# Mutating an antibody against a Pseudoalteromonas chalcone isomerase domain

A lysine sits between two glutamates on one strand of our target, a chalcone isomerase domain-containing protein from Pseudoalteromonas. An antibody approaching this strand meets both kinds of charge at close quarters.

Target: MYKRQGNYSAGTHPIKFKLTYLRDFEAKEIVKATNEQWEHLGKKGLADKYDSKLLSIWPDIKKGDSLTLITNEQGMSTFYHNDEKIGEINEPQFSSDFLAIWLDKKTSEPKLRKQLLGN

Starting antibody Fv: VH: EVQLVESGGGLVKPGGSLRLSCAASGFTLSKYIMNWVRQAPGKGLEWVGRIPIDTSGSPTDYAAPVKGRFTISRDDSKNTLYLQMNSLKSEDTAVYYCTTEPIRTRGYDNFGYWGQGTLVTVSS VL: QSVLTQPPSVSGAPGQRVTISCTGSSSNKDLSLPVYWYQQLPGTAPKLIIYGNSKRPSGVPDRFSASKSGPSASLAITGLQAEDEADYYCQSLDLSGIVRWVFGTGTKVTVL

This is the structural model for those sequences.
């Protein structure tokens, strides 16, 4: 289950992007799934760049929990678990690479991409 | 036991400089986003600036009234945060607090820690 | 401009309930990011009493509670006690430009 983001285009900030989970997940499983989606998009080397940071920020998830990414106007990323701030990622490319999992033309979720873009 | 202890406050003339220190004990300061907050006598709390976690690569951020005059830094080997204050003005007179950003990370408390404050008086 | 507005004061007798509002304006008009509440006893540093809109740190009594609805947050103190006489501040992040903290204007709670 995903937060809808209408009229997104690359580099458009600020963004609020909310993922609400339908079952329990360990943080390692979420990081692994993220890396698999980046590999699917042909984005090489992102695991080496981000895995340690994501594992330090992302908690284990219980059913019904949300992870929310909010960017400032410059694209700097802040993560929330439900209503609690859990970390920042101040790599300018991170938010674009993360959101590409859902918004790139090659996404594994093309129906969700259309919904998020308002199509 | 977690403690933050500010020091370096005092009386300074307008245009002068001071460096405040914030010594941390009971936790590793570099794992926290650190903020400076000030409070003029009889007034409310005012955010001064922040320094992110060192590995983030992001810049320090400053409130508009102090940008260009104040610099936040830290020395991880001493577990100490600093506030360098230059070109001081009478409106900079306040108690200065260092504080952690309340943030839940794996293995860390999400309580905001605060120091006791140190008074800076800018007067001729 | 970017301000969290609070009433300047509220008062109550011992045992009563008081509430303190916190309303965003300008770049914080929707108060969309989580709200924190701080208690500042006279002559002391602020102390975090609410985070994540409604959660209490360990050691904060459950007579302190908070909620957020739309553009407004509220702190409630039930069973008011003399030691609750203090200044109270809400705070939120503002991400419209740089990352910065925005404090509320502050509310003095007086116990009658």
């Amino acid at each position: 289950m995903y937060k809808r983001q209408g009229n997104y285009s690359a580099g458009t900030h600020p963004i609020k992007f909310k993922l609400t989970y339908l079952r329990d997940f360990e943080a390692k499983e979420i990081v692994k799934a993220t890396n698999e989606q980046w590999e699917h998009l042909g984005k090489k080397g992102l695991a080496d760049k981000y895995d340690s940071k994501l594992l330090s920020i992302w908690p284990d998830i219980k059913k019904g929990d949300s992870l929310t990414l909010i960017t400032n106007e410059q694209g700097m990323s802040t993560f929330y678990h439900n209503d609690e701030k859990i970390g920042e990622i101040n790599e300018p490319q991170f938010s674009s690479d993360f959101l590409a999992i859902w918004l790139d033309k090659k996404t594994s979720e093309p129906k969700l991409r259309k919904q998020l873009l308002g199509n | 036991e977690v403690q933050l202890v500010e020091s370096g406050g005092g009386l300074v003339k307008p245009g002068g400089s001071l460096r405040l220190s914030c010594a941390a004990s009971g936790f590793t300061l570099s794992k926290y986003i650190m903020n400076w907050v000030r409070q003029a006598p009889g007034k409310g709390l005012e955010w001064v600036g922040r320094i992110p976690i060192d590995t983030s690569g992001s810049p320090t951020d400053y409130a508009a009234p102090v940008k260009g005059r104040f610099t936040i830094s830290r020395d991880d080997s001493k577990n100490t945060l600093y506030l360098q204050m230059n070109s001081l003005k009478s409106e900079d007179t306040a108690v200065y607090y260092c504080t952690t950003e309340p943030i839940r990370t794996r293995g860390y408390d999400n309580f905001g820690y605060w120091g006791q404050g140190t008074l800076v008086t800018v007067s001729s | 401009q970017s301000v969290l507005t609070q009433p300047p004061s509220v008062s109550g007798a011992p045992g009563q309930r008081v509430t303190i509002s916190c309303t965003g304006s300008s770049s914080n008009k929707d108060l969309s990011l989580p709200v924190y509440w701080y208690q500042q006893l006279p002559g002391t540093a602020p102390k975090l009493i609410i985070y994540g809109n409604s959660k209490r740190p360990s050691g904060v009594p459950d007579r302190f509670s908070a909620s957020k609805s739309g553009p407004s947050a509220s702190l409630a103190i039930t069973g008011l006690q003399a030691e609750d006489e203090a200044d109270y501040y809400c705070q939120s992040l503002d991400l419209s430009g740089i990352v910065r903290w925005v404090f509320g204007t502050g509310t003095k709670v007086t116990v009658l």

All structures and outcomes here come from computer prediction, not from an assay. HC and LC denote the antibody's heavy and light chains, each numbered sequentially.

That lysine, target K85, starts out in a salt bridge with HC E101. Target E88 pairs with HC R50, and target E84 with HC R104 and LC K55. Each mutant is built on the best design so far, the incumbent, and compared with it.

## LC P34G, G52Y and K55Y

Introducing these mutations sharply decreases predicted affinity, so the starting design stays. In it, LC P34 rests against target Y80 and D83, LC G52 grazes D83, and LC K55 pairs with target E84. The mutant cannot be placed reliably. Lost packing, lost charge or crowding could each be responsible.

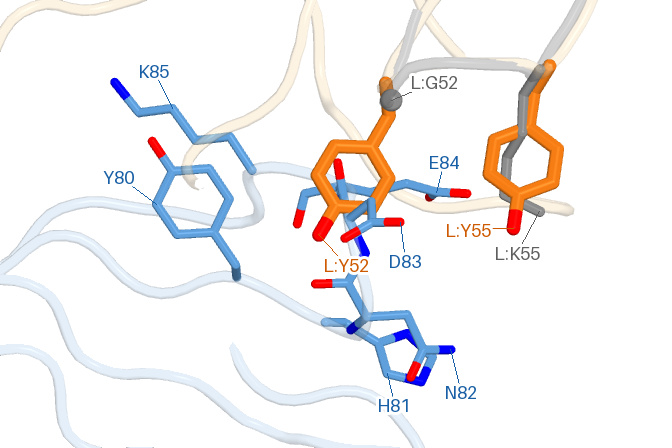
LC K55Y and G52Y overlaid on the earlier pose beside target Y80 through K85, with old side chains gray, new ones orange and target residues blue. Here and below, any dashes link polar atoms that lie close in one sampled model; the text goes by what most predictions agree on, which may be fewer bonds.

## LC S54N

LC S54N probably leaves predicted binding about as tight, and is not kept. Neither polar side chain holds a steady target contact from this CDR-L2 position, which may explain the tolerance.

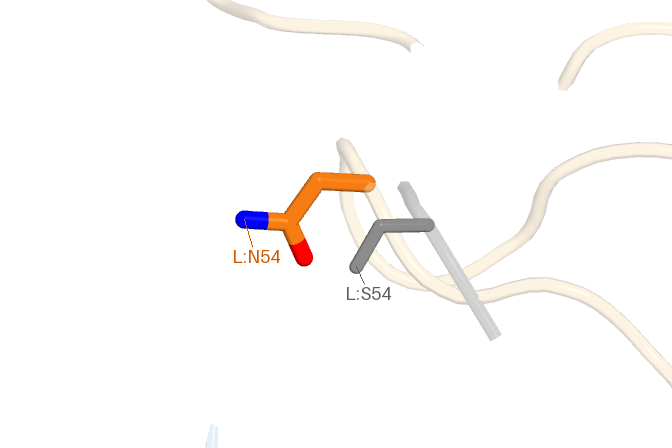
LC S54N, with no target residue close enough to draw.

## HC I53P and LC L33G

With both in place, the mutant is predicted to outperform the incumbent, and replaces it. LC L33 lies against target I70 and Y80, whereas glycine only skims I70. HC position 53 has no steady contact before or after, and HC R106 loses a salt bridge to target D60. These contacts don't explain the gain, and neither mutation can be credited alone.

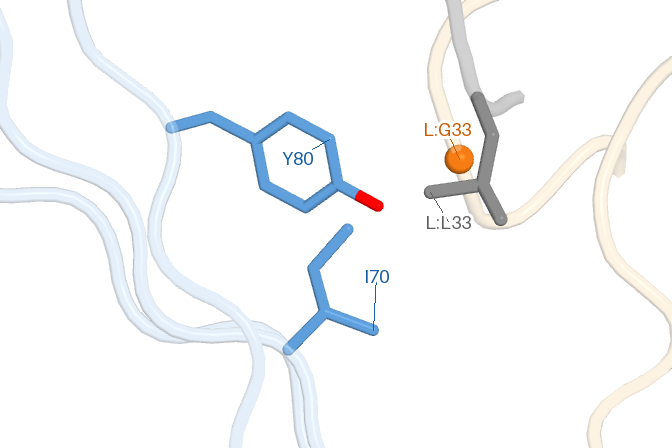
LC L33G beside target I70 and Y80.

## HC E101K

HC E101K, within CDR-H3, strongly disfavors modelled binding and is discarded. The glutamate bridges to target K85, though it also lies near the like-charged target E88. With lysine, no dependable binding arrangement emerges. The likely reason is that repelling K85 costs more than attracting E88 can repay.

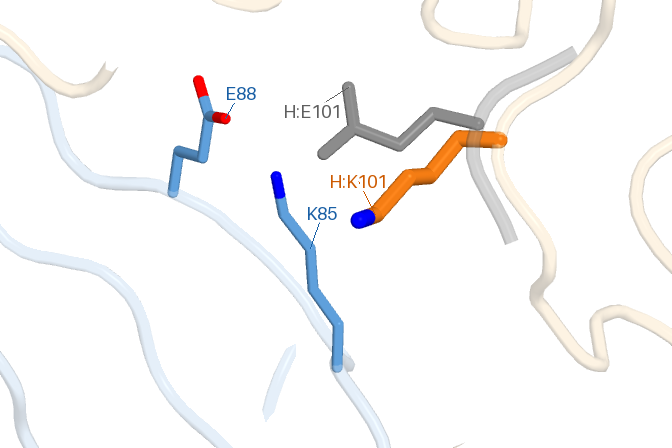
HC E101K overlaid on the earlier pose, with target K85 and E88.

## HC P59L

Scoring HC P59L suggests essentially unchanged binding, so proline stays. Both nonpolar residues merely brush target N90 from CDR-H2. A new backbone hydrogen bond from LC I98 to target N72 brings no evident benefit.

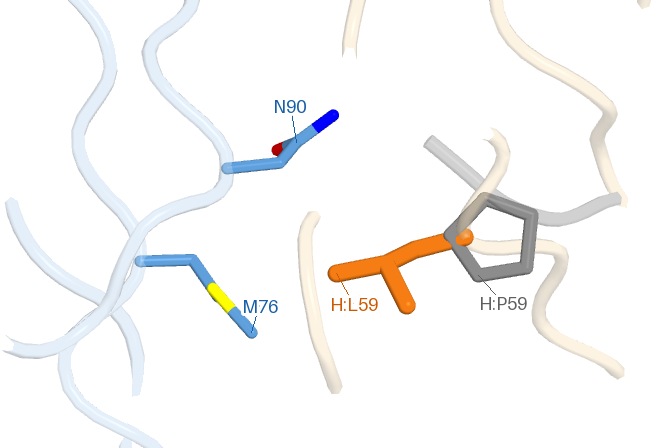
HC P59L beside target M76 and N90.

## LC L31S, I98V and V99P

Introducing this trio increases predicted affinity, and all three carry forward. In CDR-L3, LC V99 only grazes target N72 and T78, but proline settles against target M76. LC position 98 keeps its light touch on N72, while LC S31 just reaches target P14.

Nearby, LC L95 trades contact with target P14 for T78 and Y80, and LC S96 gains a backbone hydrogen bond with target E73. Proline's nonpolar ring suits methionine and may stiffen the loop, although this mutant cannot separate the three contributions.

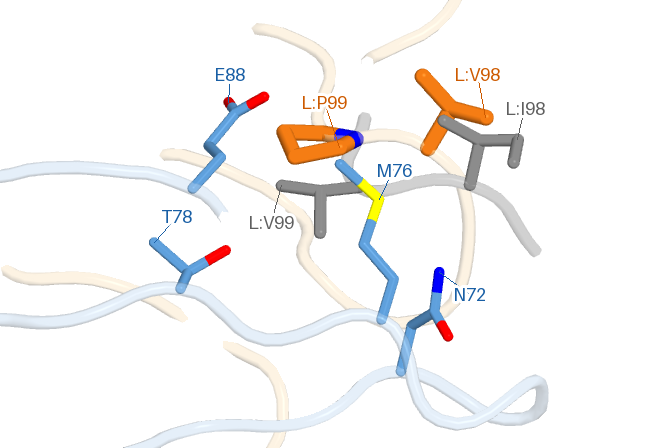
LC V99P and I98V with target N72, M76, T78 and E88.

## LC K29L

LC K29L is expected to leave the antibody binding far less tightly, and is dropped. Neither residue steadily contacts the target from CDR-L1. Elsewhere, however, hydrogen bonds vanish between HC R104 and target H81 and between LC N53 and target D83, suggesting an indirect effect.

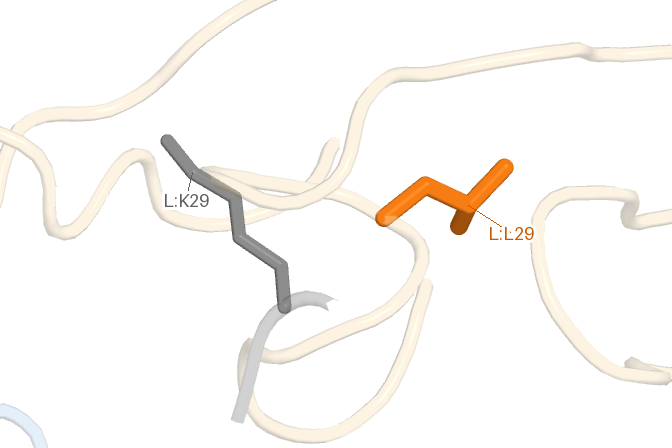
LC K29L, with the old binder overlaid on the new pose and no target residue in range.

## HC P59K and LC Y36A

With these in place, the mutant falls far below the incumbent in predicted binding, and neither is kept. HC P59 lightly touches target M76 and N90, as LC Y36 does target K85. Their replacements hold no steady contacts, and the antibody sits differently on the target. Either mutation might drive that shift.

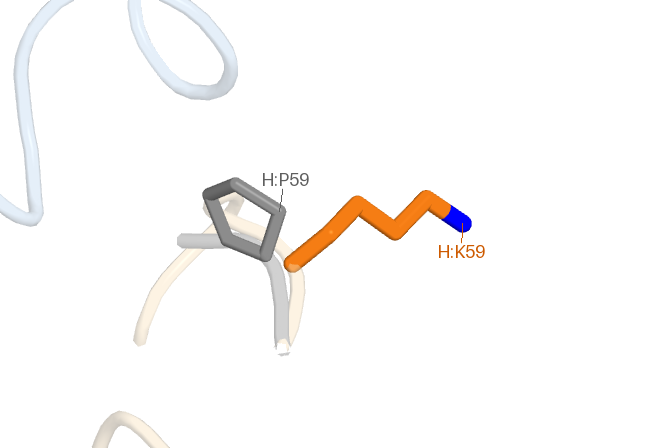
HC P59K, with the old binder overlaid on the new pose and no target residue nearby.

## LC L93A

LC L93A, within CDR-L3, favors predicted binding and gives us a new incumbent. Leucine presses against target K85, while the shorter alanine makes no steady contact. HC S56 gains a backbone hydrogen bond to target K53, and LC L95 leaves target T78. Removing greasy bulk beside a charged residue may let the antibody settle more comfortably.

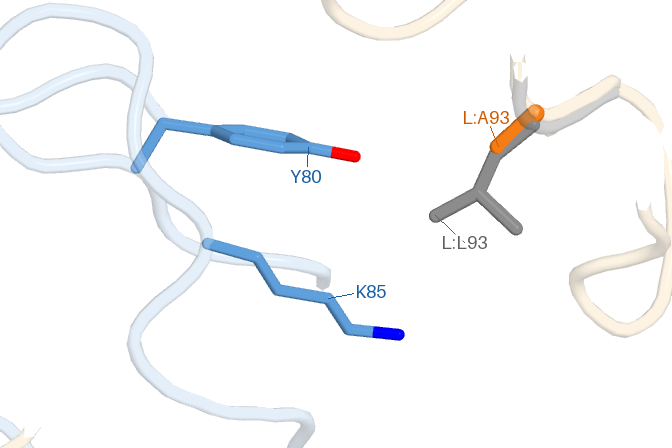
LC L93A beside target Y80 and K85.

## LC K29L and S54N

Scoring this pair suggests unchanged binding, and the incumbent stays. Neither position steadily contacts the target, before or after. LC L95 gains a backbone hydrogen bond to target N72 as LC S96 loses its bond to target E73. The earlier K29L penalty therefore seems to depend on context, which now includes both LC L93A and S54N.

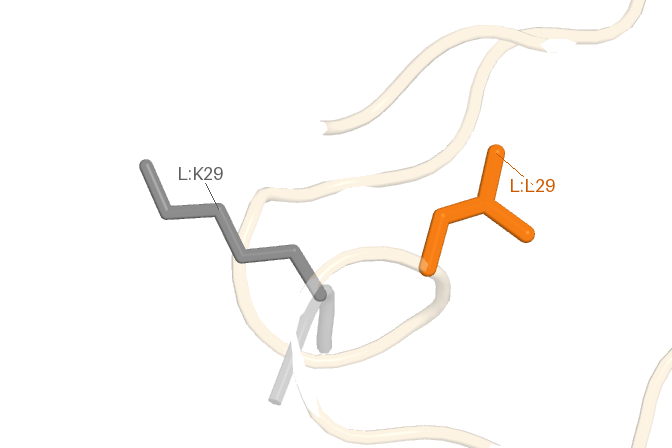
LC K29L, with no target residue within drawing distance.

## HC G107L with LC K29L and R100A

Introducing these mutations decreases computed affinity, so none is retained. All three positions lack steady target contacts in both designs. Yet CDR-H2 loses hydrogen bonds to target K53 and E88 and its contact with target M76. New contacts with target N90 and P14 apparently fail to compensate, and the responsible mutation is unclear.

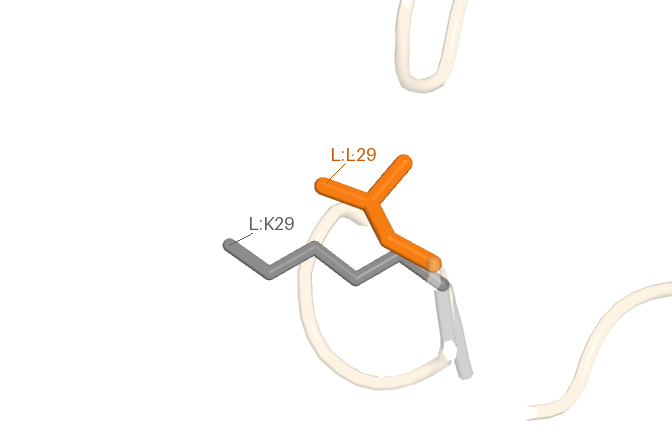
LC K29L, without any target residue near enough to show.

## HC Y32F

HC Y32F probably leaves modelled binding just as tight, and tyrosine stays. The mutation removes a hydroxyl in CDR-H1, where neither ring consistently reaches the target.

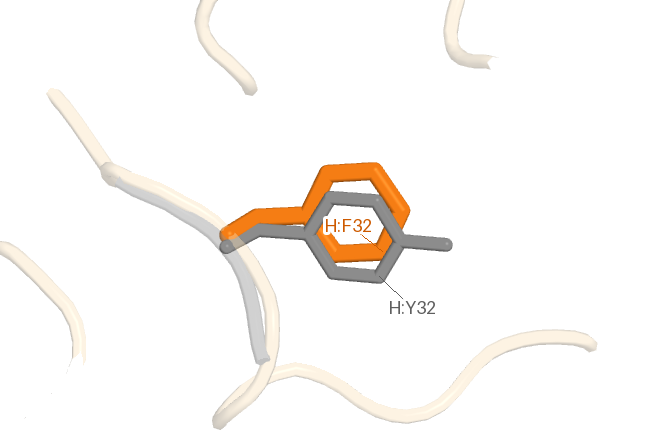
HC Y32F, with no target residue in range.

## LC P34N, Y51D and P99M

With these in place, the mutant is predicted to underperform the incumbent and is set aside. The antibody adopts another pose. LC position 34 leaves target Y80 and D83 to hydrogen-bond with the backbone of target L55, S56 and W58. LC position 99 moves from target M76 to S52 and K53, and LC framework position 51 loses target E84. Aspartate might be repelled by that glutamate, but its effect is not isolated.

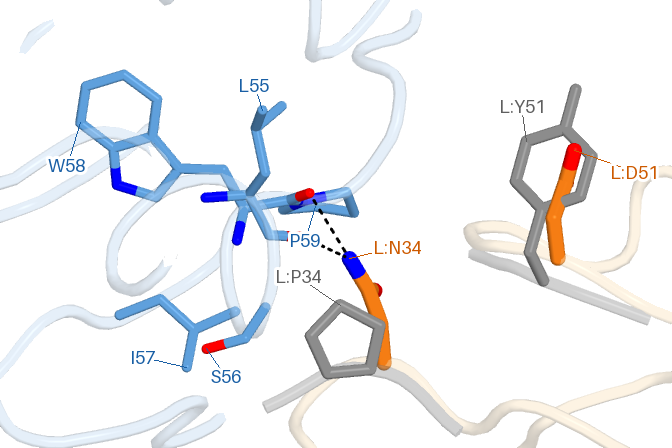
LC P34N and Y51D near target L55, S56, I57, W58 and P59, with the old binder overlaid on the new pose.

## LC G52D

LC G52D, within CDR-L2, heavily disfavors predicted binding and is rejected. Glycine lies just within reach of target D83, and the aspartate mutant finds no convincing placement. Repulsion from target D83 and E84 is plausible. So is crowding, which would also fit the earlier mutant containing LC G52Y.

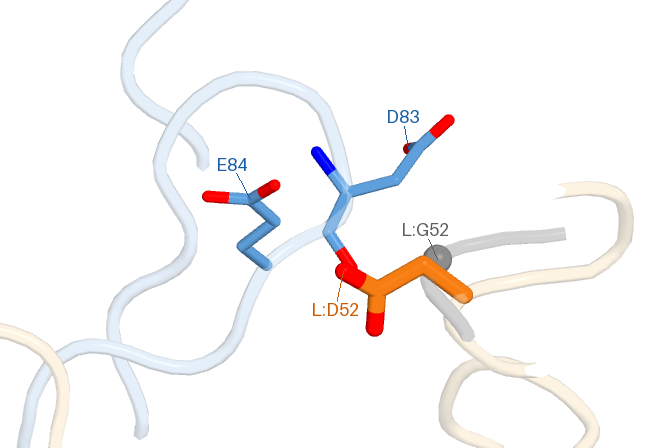
LC G52D beside target D83 and E84.

## LC P99V

Scoring LC P99V suggests poorer binding, so proline remains. Its snug contact with target M76 gives way to glancing contacts with target M76, T78, K85 and E88, and HC P59 also loses its hold on M76. This reversion isolates the proline's value, which probably lies in packing or loop shape.

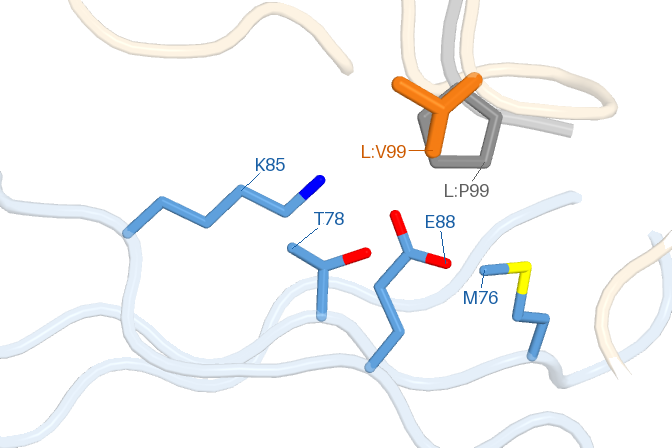
LC P99V with target M76, T78, K85 and E88.

## The resulting design

The overall best is the incumbent established by LC L93A, which also carries HC I53P and LC L31S, L33G, I98V and V99P. Its predicted binding is far better than the starting design's, and its interface is modelled with confidence.

Final Fv: VH: EVQLVESGGGLVKPGGSLRLSCAASGFTLSKYIMNWVRQAPGKGLEWVGRIPPDTSGSPTDYAAPVKGRFTISRDDSKNTLYLQMNSLKSEDTAVYYCTTEPIRTRGYDNFGYWGQGTLVTVSS VL: QSVLTQPPSVSGAPGQRVTISCTGSSSNKDSSGPVYWYQQLPGTAPKLIIYGNSKRPSGVPDRFSASKSGPSASLAITGLQAEDEADYYCQSADLSGVPRWVFGTGTKVTVL

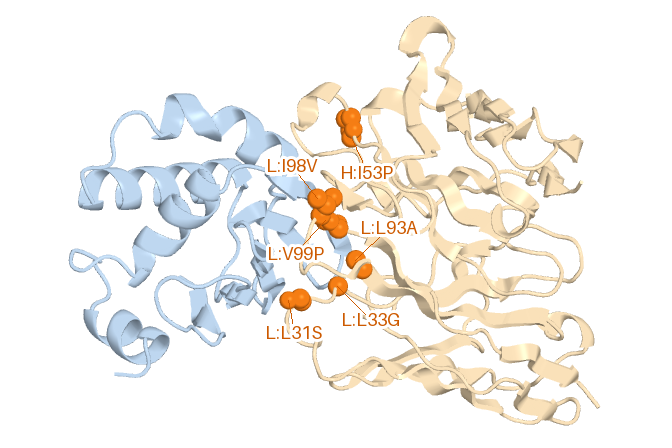
The final complex, with the target pale blue, the binder pale orange and side chains that differ from the start as orange spheres.

## What this target wants

The predictions favor matching the charged strand residue by residue: an acid at HC 101 for target K85, a base at HC 50 for target E88, and bases at HC 104 and LC 55 for target E84. Of these, only HC 101 is tested alone. Nonpolar HC I103 covers target K85 and I86, aromatic LC Y51 meets E84, and polar LC N53 hydrogen-bonds to target D83.

Beside the strand, they favor nonpolar contacts: LC P99 against target M76, LC L95 against target I70 and Y80, and LC P34 against Y80. Backbone hydrogen bonds from CDR-H2 and CDR-L3 complete the interface.

They also favor small residues near the charges, namely glycine at LC 52 and alanine at LC 93. The moves they discourage are reversing the charge facing target K85, adding acid beside target D83 and E84, and assuming that a position without target contacts is always free to change.